Q: What are the two sequences?

A: The target is the Thc operon regulatory protein of Cupriavidus oxalaticus, or possibly one domain of it: MSARTLQLGFRKSKNTTPMEYLRLLRLHGARADLQQARQGKGTVSAIALRHGFTHLSLFSREYRREFGELPSQTLRAASQDPQRG

The starting binder is a nanobody, numbered sequentially along its chain: QVQLVESGGGSVQAGGSLRLSCAASGKTSRVRVYGWFRQAPGKEREGVAALHRILGNTYYADSVKGRFTVSLDNAKNTVYLQMNSLKPEDTALYYCAASTVGAGLLLRPSSFDYWGQGTQVTVSA

A model of the two together, with the target as the first chain:
């Protein structure tokens, strides 16, 4: 299935754009990484960059809109997981 | 900008099933999360189930997990709540709600900007 066919399917079936869908996938991927990461200097920025976010303040704003908390808050909560993260 | 109309409520005996529908219209492309809430007489409104419109992620209150299923028909812009193994404590006015932010999956009423009128579900012993 071609990229164009997938793009048309997303518009028809999900009422969104491929760009917005990809942005959401990147945000959710970053959260998964934050939930498994150890706290450390630059951890949030490294994970953001890994997922294609080059502007940390924009990443943090969009992340908060999607998850209701800052990326640093997710990382901090993950460090309190019974398994050391 | 988003209108929500619930239907499918009614009376059923304990152990029975009901399927609620919520027809969404207007600027539905702005919706990030659809949610179902309920309010029993004398109680606070509580979150029941939520679904991310785009990614399909779902969340359920512990009291309904395994018995209720939320789903979305994007073509019809219609959200469903399938309620199985109903109990008298499920008796409540059920509301469909829509949020423009992904944080709506936390089922906090303050995250939802649009609400339906409610549909009554009554479960008799």
């Amino acid at each position: 299935m071609s990229a164009r066919t997938l793009q048309l399917g997303f518009r028809k079936s999900k009422n969104t754009t491929p760009m917005e869908y990809l942005r959401l996938l990147r945000l959710h991927g970053a959260r998964a990484d934050l939930q498994q990461a150890r706290q450390g200097k630059g951890t949030v920025s490294a994970i953001a960059l890994r997922h294609g976010f080059t502007h940390l303040s924009l990443f943090s704003r969009e992340y908060r809109r999607e998850f209701g908390e800052l990326p640093s808050q997710t990382l901090r909560a993950a460090s309190q997981d019974p398994q050391r993260g | 900008q988003v209108q929500l109309v619930e239907s499918g409520g009614g009376s059923v005996q304990a152990g029975g099933s009901l399927r609620l529908s919520c027809a969404a219209s207007g600027k539905t492309s702005r919706v990030r999360v659809y949610g179902w809430f309920r309010q029993a007489p004398g109680k606070e409104r509580e979150g029941v189930a939520a679904l991310h419109r785009i990614l399909g992620n779902t969340y359920y209150a512990d009291s309904v997990k395994g018995r209720f299923t939320v789903s979305l028909d994007n073509a019809k812009n219609t959200v469903y709540l399938q309620m199985n193994s109903l109990k008298p404590e499920d008796t409540a006015l059920y509301y469909c709600a829509a949020s423009t932010v992904g944080a709506g999956l936390l089922l906090r009423p303050s995250s939802f900007d649009y609400w339906g009128q409610g549909t009554q579900v009554t479960v008799s012993a």

Q: Where does it sit?

A: On a mostly helical site. The binder's Ile54 and Leu55, in CDR2, rest against the target's Tyr21 and Leu24. Its CDR3 runs along target Arg65 and Glu66, and its Arg32, in CDR1, forms salt bridges with Glu20 and Glu66. All structures and outcomes here are computed predictions, not measurements.

Q: With this design as the baseline, what does isoleucine in place of the binder's Val101 do?

A: Predicted binding is about the same. Both branched, nonpolar side chains lie against target Arg65, so the extra carbon seems to add little.

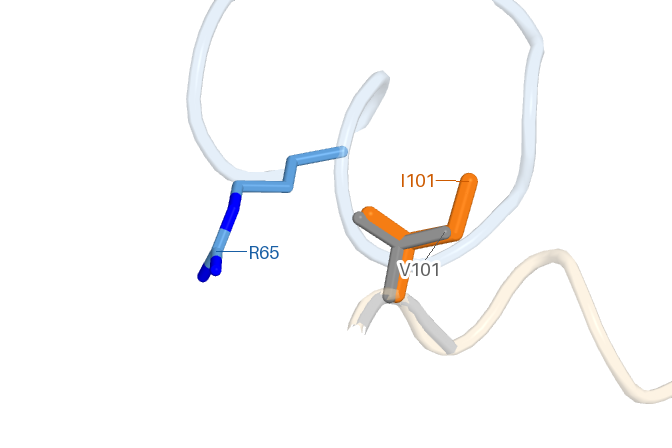
Isoleucine in place of Val101 beside target Arg65, with the old side chain gray, the new one orange and target residues blue. In every panel, a dashed line is a polar contact in that particular model; the discussion ignores those that don't recur across predictions.

Q: And tyrosine in place of Arg53, in CDR2?

A: The mutant is predicted to bind more weakly. Arginine hydrogen-bonds to the backbone of target Lys14 and Asn15, which a stiff aromatic ring may be unable to do. With tyrosine, no reliable pose emerges.

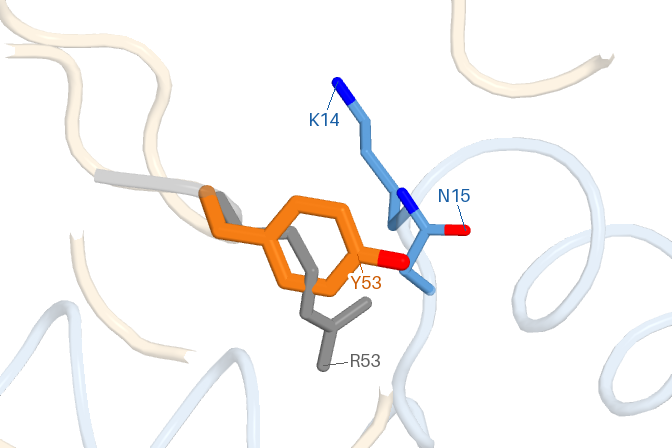
Tyrosine in place of Arg53, with target Lys14 and Asn15.

Q: What about alanine in place of Gly102, in CDR3?

A: Little change is expected. The backbone hydrogen bond moves from target Arg65 to Glu66, and alanine nestles against Glu66 and Phe67. Losses elsewhere, including binder Arg32's bridge to Glu20, may offset that.

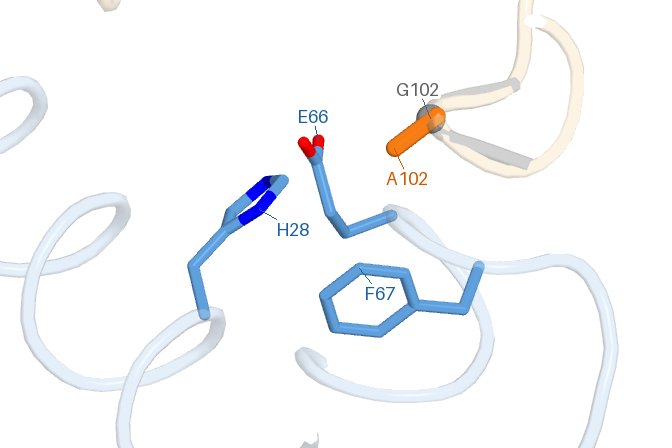
Alanine in place of Gly102 near target His28, Glu66 and Phe67, with the old binder laid onto the new pose.

Q: Suppose we combine phenylalanine in place of Ser29, serine in place of Arg32, proline in place of Gly104 and threonine in place of Leu106?

A: That is predicted to diminish binding greatly, and the placement becomes uncertain. Losing Arg32's salt bridges is a plausible cause, since the other positions had little contact, but the substitutions cannot be separated.

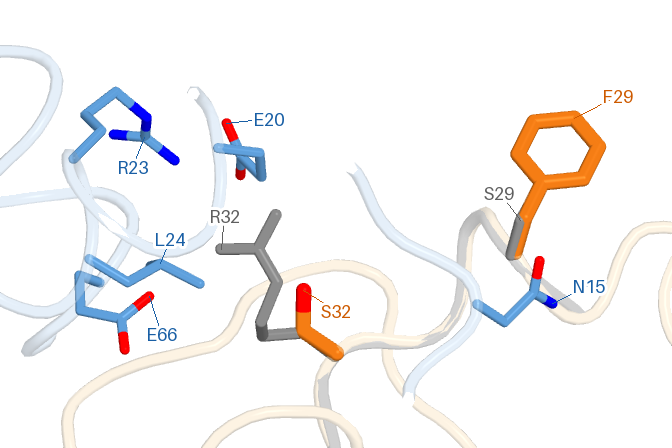
Serine in place of Arg32 and phenylalanine in place of Ser29, laid onto the earlier pose near target Asn15, Glu20 and Glu66.

Q: How does aspartate in place of Gly104 fare alone?

A: Predicted binding holds roughly level. Where glycine had no lasting contact, the carboxylate pairs with target Arg31 and hydrogen-bonds to Gln35. However, binder Arg32 leaves Leu24 and Arg53 loses its bond to Asn15's backbone, perhaps cancelling the gain.

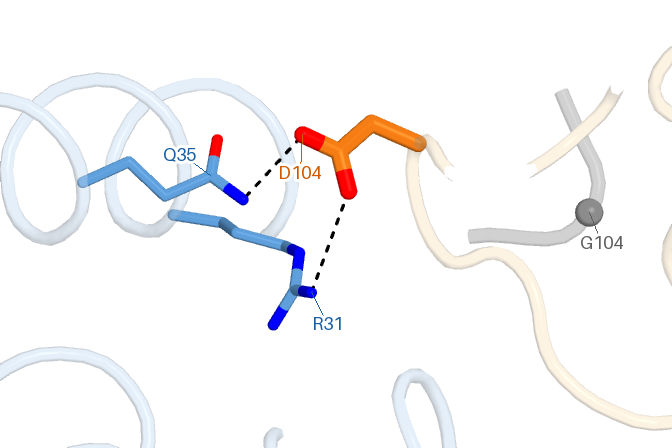
Aspartate in place of Gly104 with target Arg31 and Gln35, the old binder laid onto the new pose.

Q: What if leucine in place of Ile54 joins isoleucine in place of Val101, alanine in place of Gly102 and aspartate in place of Gly104?

A: This mutant is predicted to bind more tightly and becomes the baseline. Ile101 shifts from target Arg65 to Phe67 and Gly68, Ala102 meets Glu66 and Phe67, and Asp104 reaches Arg31 and Gln35. Leu54 keeps Leu24 but gives up Lys14, Thr16 and Tyr21. The CDR3 substitutions, each neutral alone, may cooperate, though the leucine could also contribute.

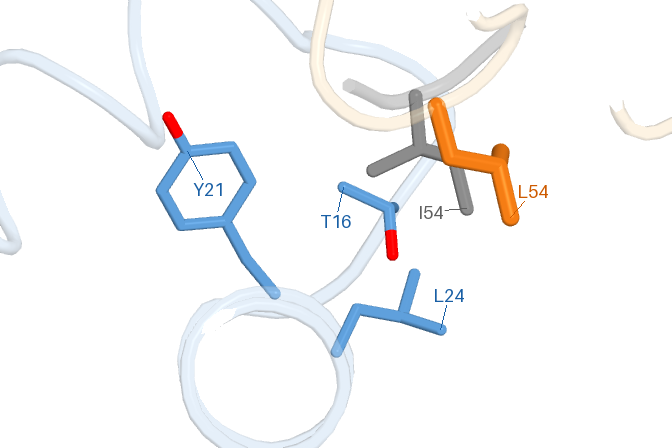
Leucine in place of Ile54, with target Thr16, Tyr21 and Leu24.

Q: Next, lysine in place of Leu105?

A: It is predicted to boost binding and is carried forward. Neither side chain at this CDR3 position steadily touches the target, so contacts do not explain the gain.

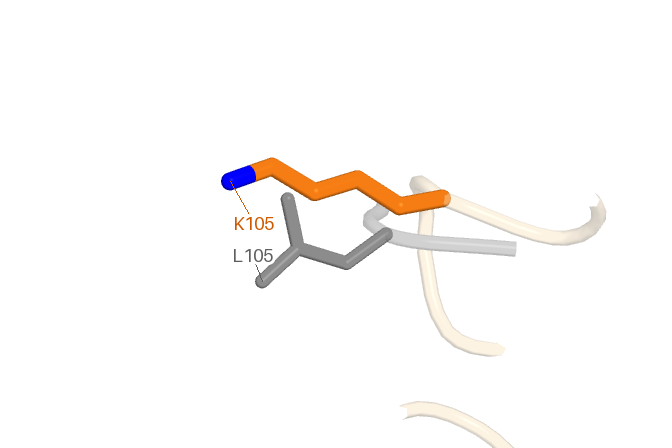
Lysine in place of Leu105, with no target residue close enough to draw.

Q: And proline in place of its neighbor Leu106?

A: This is expected to help, and it joins the baseline. Again, neither residue has a lasting target contact. Proline restricts the backbone and might steady the loop, but that is conjecture.

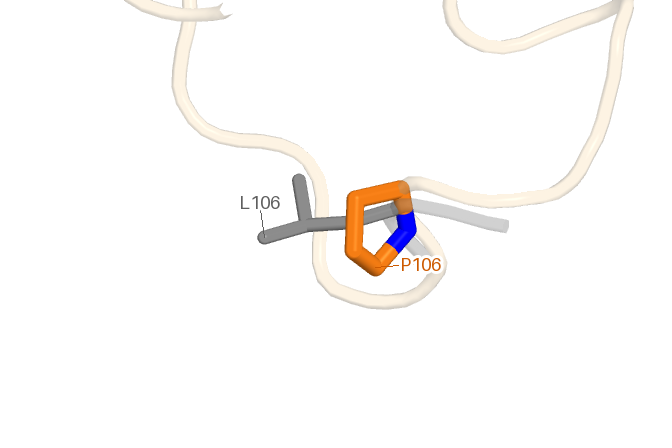
Proline in place of Leu106, with no target residue near enough to show.

Q: What happens with glycine back in place of Asp104?

A: The reversal is expected to hurt. The salt bridge to target Arg31 and the hydrogen bond to Gln35 disappear. Although neutral in the starting design, aspartate appears to matter in this remodelled loop, so it stays.

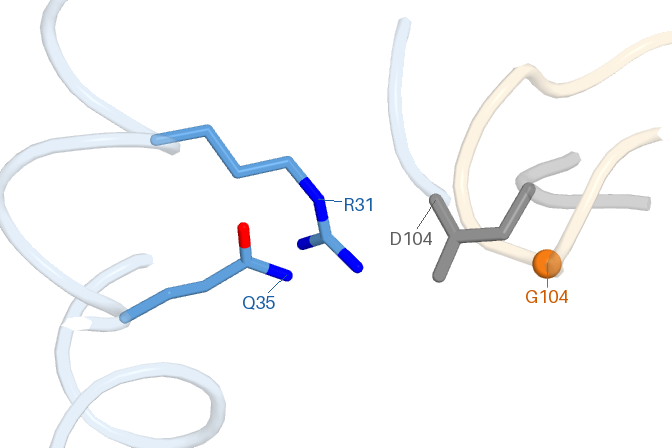
Glycine in place of Asp104, with target Arg31 and Gln35.

Q: Consider asparagine in place of Arg32, isoleucine in place of Leu55, proline in place of Ala102 and threonine in place of Asp104.

A: Much weaker binding is predicted, with no dependable pose. The charges that paired with target Glu66 and Arg31 are gone, proline has no backbone NH to donate, and isoleucine reshapes the contact around Leu24. Any of these could be responsible.

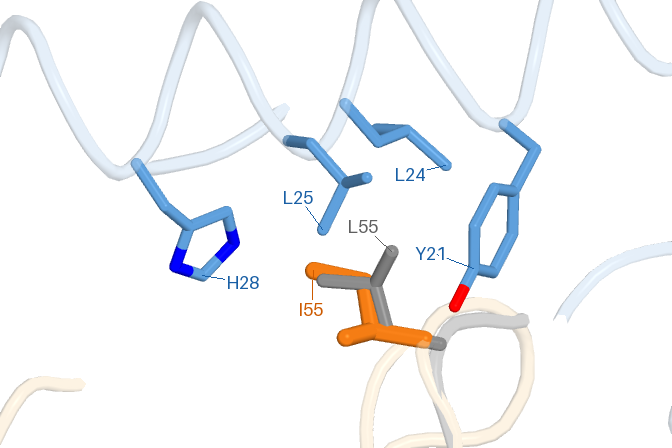
Isoleucine in place of Leu55, laid onto the earlier pose by target Tyr21, Leu24, Leu25 and His28.

Q: What about just glutamine in place of Arg32?

A: That is predicted to diminish binding sharply. Arginine bridges to target Glu66, whereas the shorter, neutral glutamine only grazes Arg65 and Glu66. The bridge seems well worth having a positive charge near Arg65.

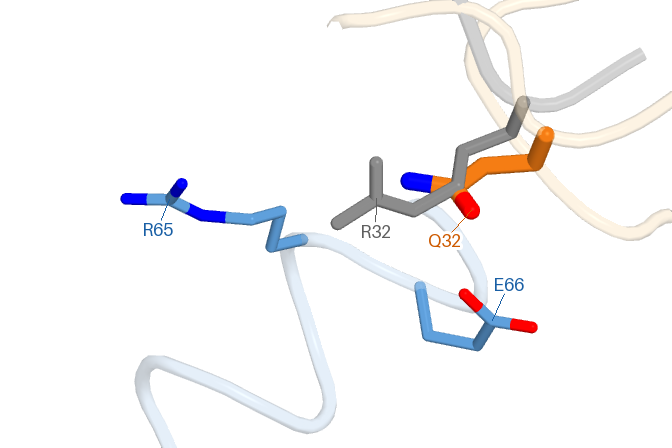
Glutamine in place of Arg32, with target Arg65 and Glu66.

Q: Now isoleucine in place of Leu54, glycine in place of Ala102, proline in place of Asp104 and phenylalanine in place of Pro106?

A: The mutant is predicted to bind far more weakly. Ile54 regains target Thr16 and Tyr21, but Gly102 keeps only its backbone bond to Glu66, and Pro104 loses Arg31 and Gln35. Phe106 finds no steady partner. Undoing the CDR3 changes probably matters, though no single cause is isolated.

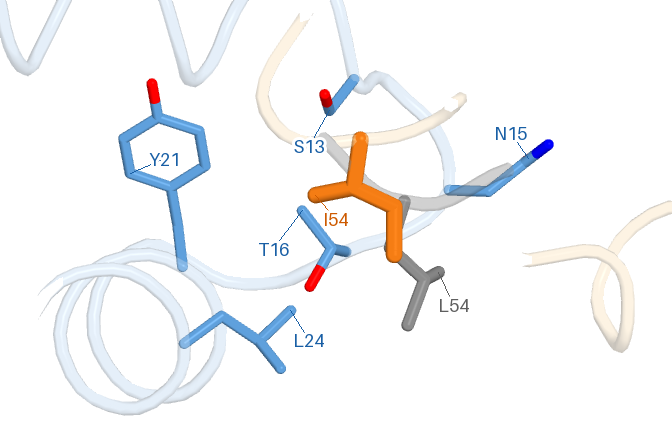
Isoleucine in place of Leu54, near target Asn15, Thr16, Tyr21 and Leu24.

Q: And valine in place of Leu54, phenylalanine in place of Leu55, arginine in place of Thr100 and threonine in place of Ile101?

A: Together they are expected to hurt a great deal. Val54 trades target Asn15 for Tyr21, Phe55 touches the same residues as leucine, and Thr101 trades Gly68 for Glu66. Arg100 merely brushes target Arg65, which binder Arg30 also approaches. Repulsion or poorer fit may contribute, but the contacts give no clear explanation.

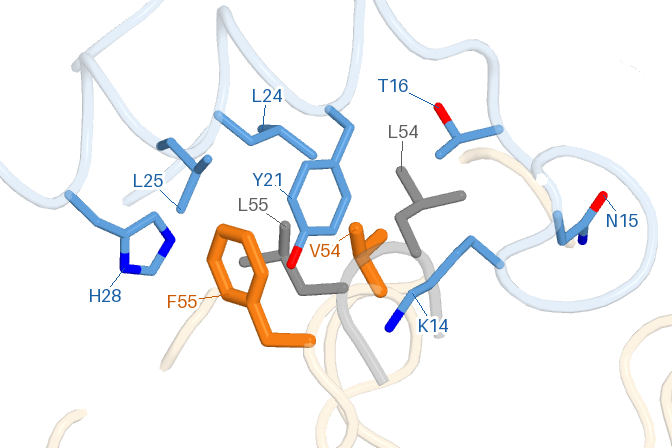
Phenylalanine in place of Leu55 and valine in place of Leu54, near target Asn15, Tyr21, Leu24, Leu25 and His28.

Q: How about lysine in place of Arg32, aspartate in place of Asn57, threonine in place of Ile101 and alanine in place of Asp104?

A: Weaker binding is predicted. Lys32 preserves the bridge to target Glu66, Thr101 still meets Phe67 and Gly68, and Asp57 makes no steady contact. Ala104 loses the bonds to Arg31 and Gln35, a likely contributor given the result with glycine there.

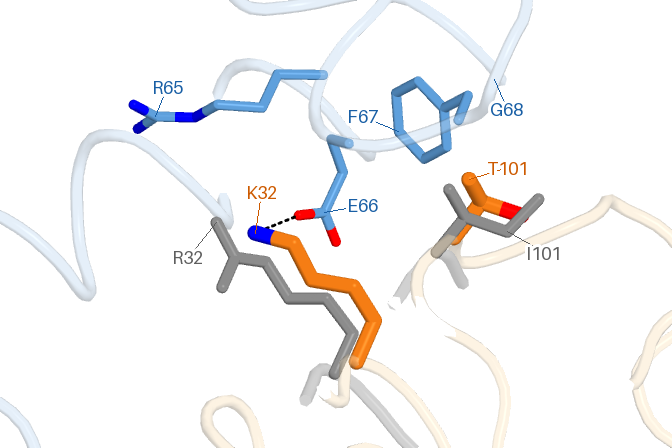
Threonine in place of Ile101 and lysine in place of Arg32, with target Arg65, Glu66, Phe67 and Gly68.

Q: What does aspartate in place of Ile101 do?

A: It is predicted to diminish binding severely, leaving the pose unresolved. Isoleucine covers target Phe67 and Gly68. A carboxylate probably suits that nonpolar spot poorly, especially with acidic Glu66 nearby.

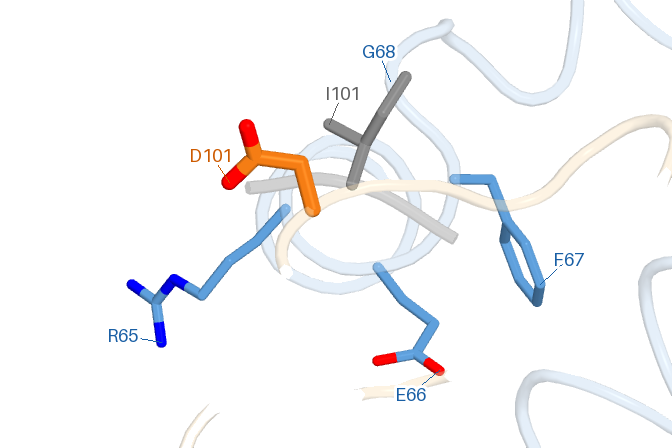
Aspartate in place of Ile101, with target Arg65, Glu66, Phe67 and Gly68.

Q: And asparagine in place of Leu55?

A: This mutant is predicted to bind much more weakly, with no trustworthy pose. Leucine sits among target Tyr21, Leu24, Leu25 and His28. Asparagine is similar in size but polar, which suggests that this patch needs a hydrophobic partner.

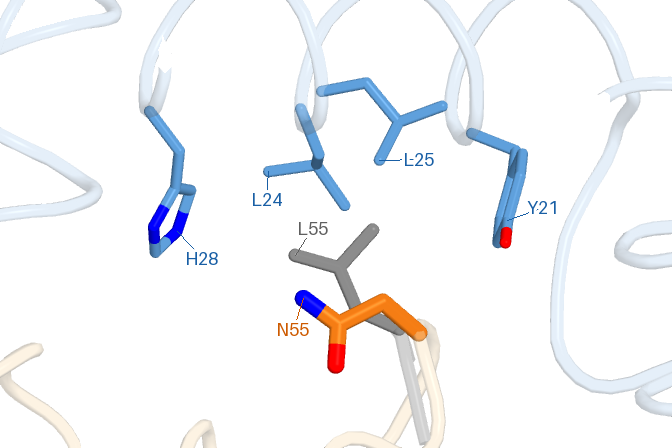
Asparagine in place of Leu55, laid onto the earlier pose beside target Tyr21, Leu24, Leu25 and His28.

Q: What about asparagine in place of Ser29, in CDR1?

A: No real difference is predicted. Neither small polar residue steadily touches the target, and serine stays.

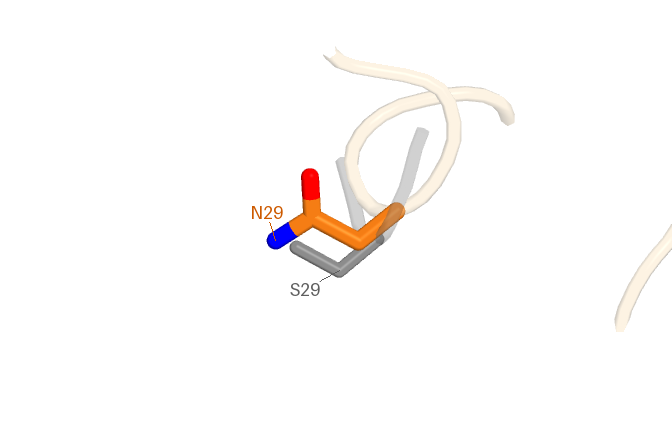
Asparagine in place of Ser29, with no target residue close enough to draw.

Q: Phenylalanine in place of Ile101?

A: Expected binding barely moves, so isoleucine remains. The ring keeps target Phe67 and Gly68 and adds Glu66. A larger nonpolar group apparently fits without offering an advantage.

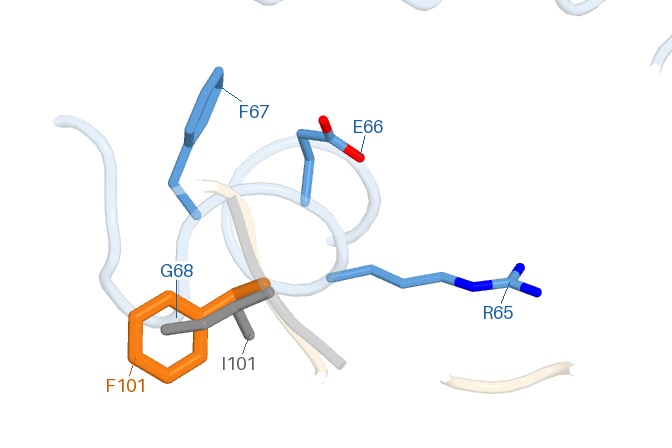
Phenylalanine in place of Ile101, with target Arg65, Glu66, Phe67 and Gly68.

Q: And histidine in place of Ala102?

A: Predicted binding is essentially unchanged, and alanine is retained. Histidine reaches target His28 while keeping Phe67 and the backbone bond to Glu66, so there seems to be room to spare.

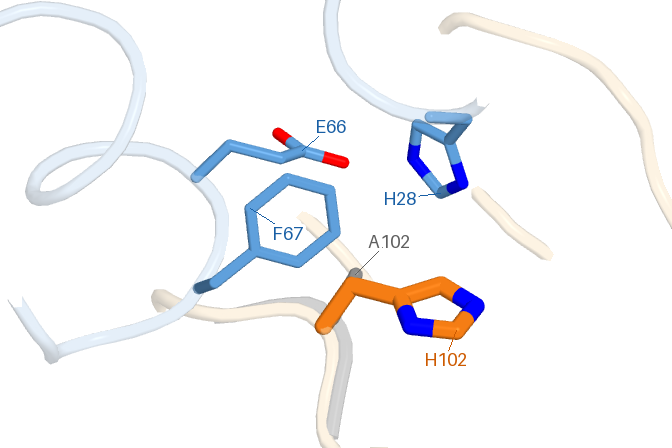
Histidine in place of Ala102, with target His28, Glu66 and Phe67.

Q: Which design comes out best?

A: The baseline carrying Leu54, Ile101, Ala102, Asp104, Lys105 and Pro106. It is predicted to bind far more tightly than the start, with moderate confidence in the interface. Its sequence is: QVQLVESGGGSVQAGGSLRLSCAASGKTSRVRVYGWFRQAPGKEREGVAALHRLLGNTYYADSVKGRFTVSLDNAKNTVYLQMNSLKPEDTALYYCAASTIAADKPLRPSSFDYWGQGTQVTVSA

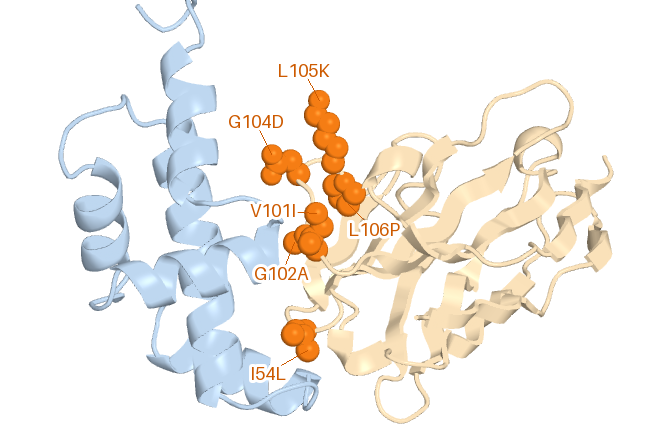
The final complex, with the target pale blue, the binder pale orange and the side chains that differ from the start as orange spheres.

Q: So what does this target want from a binder?

A: The predictions favor hydrophobic side chains on two patches: leucine at binder position 55 against target Tyr21, Leu24, Leu25 and His28, and isoleucine or phenylalanine at 101 against Phe67 and Gly68. They also favor complementary charges, with Arg32 facing target Glu66 and, in the remodelled CDR3, Asp104 facing Arg31 and Gln35. Position 102 supplies a backbone bond to Glu66 and accepts alanine or histidine. Lys105 and Pro106 are favored for reasons the contacts do not reveal, while Leu54's own contribution is unresolved.

The predictions argue against removing the charge at 32 or 104, or placing tyrosine at 53, a polar amide at 55 or an acid at 101.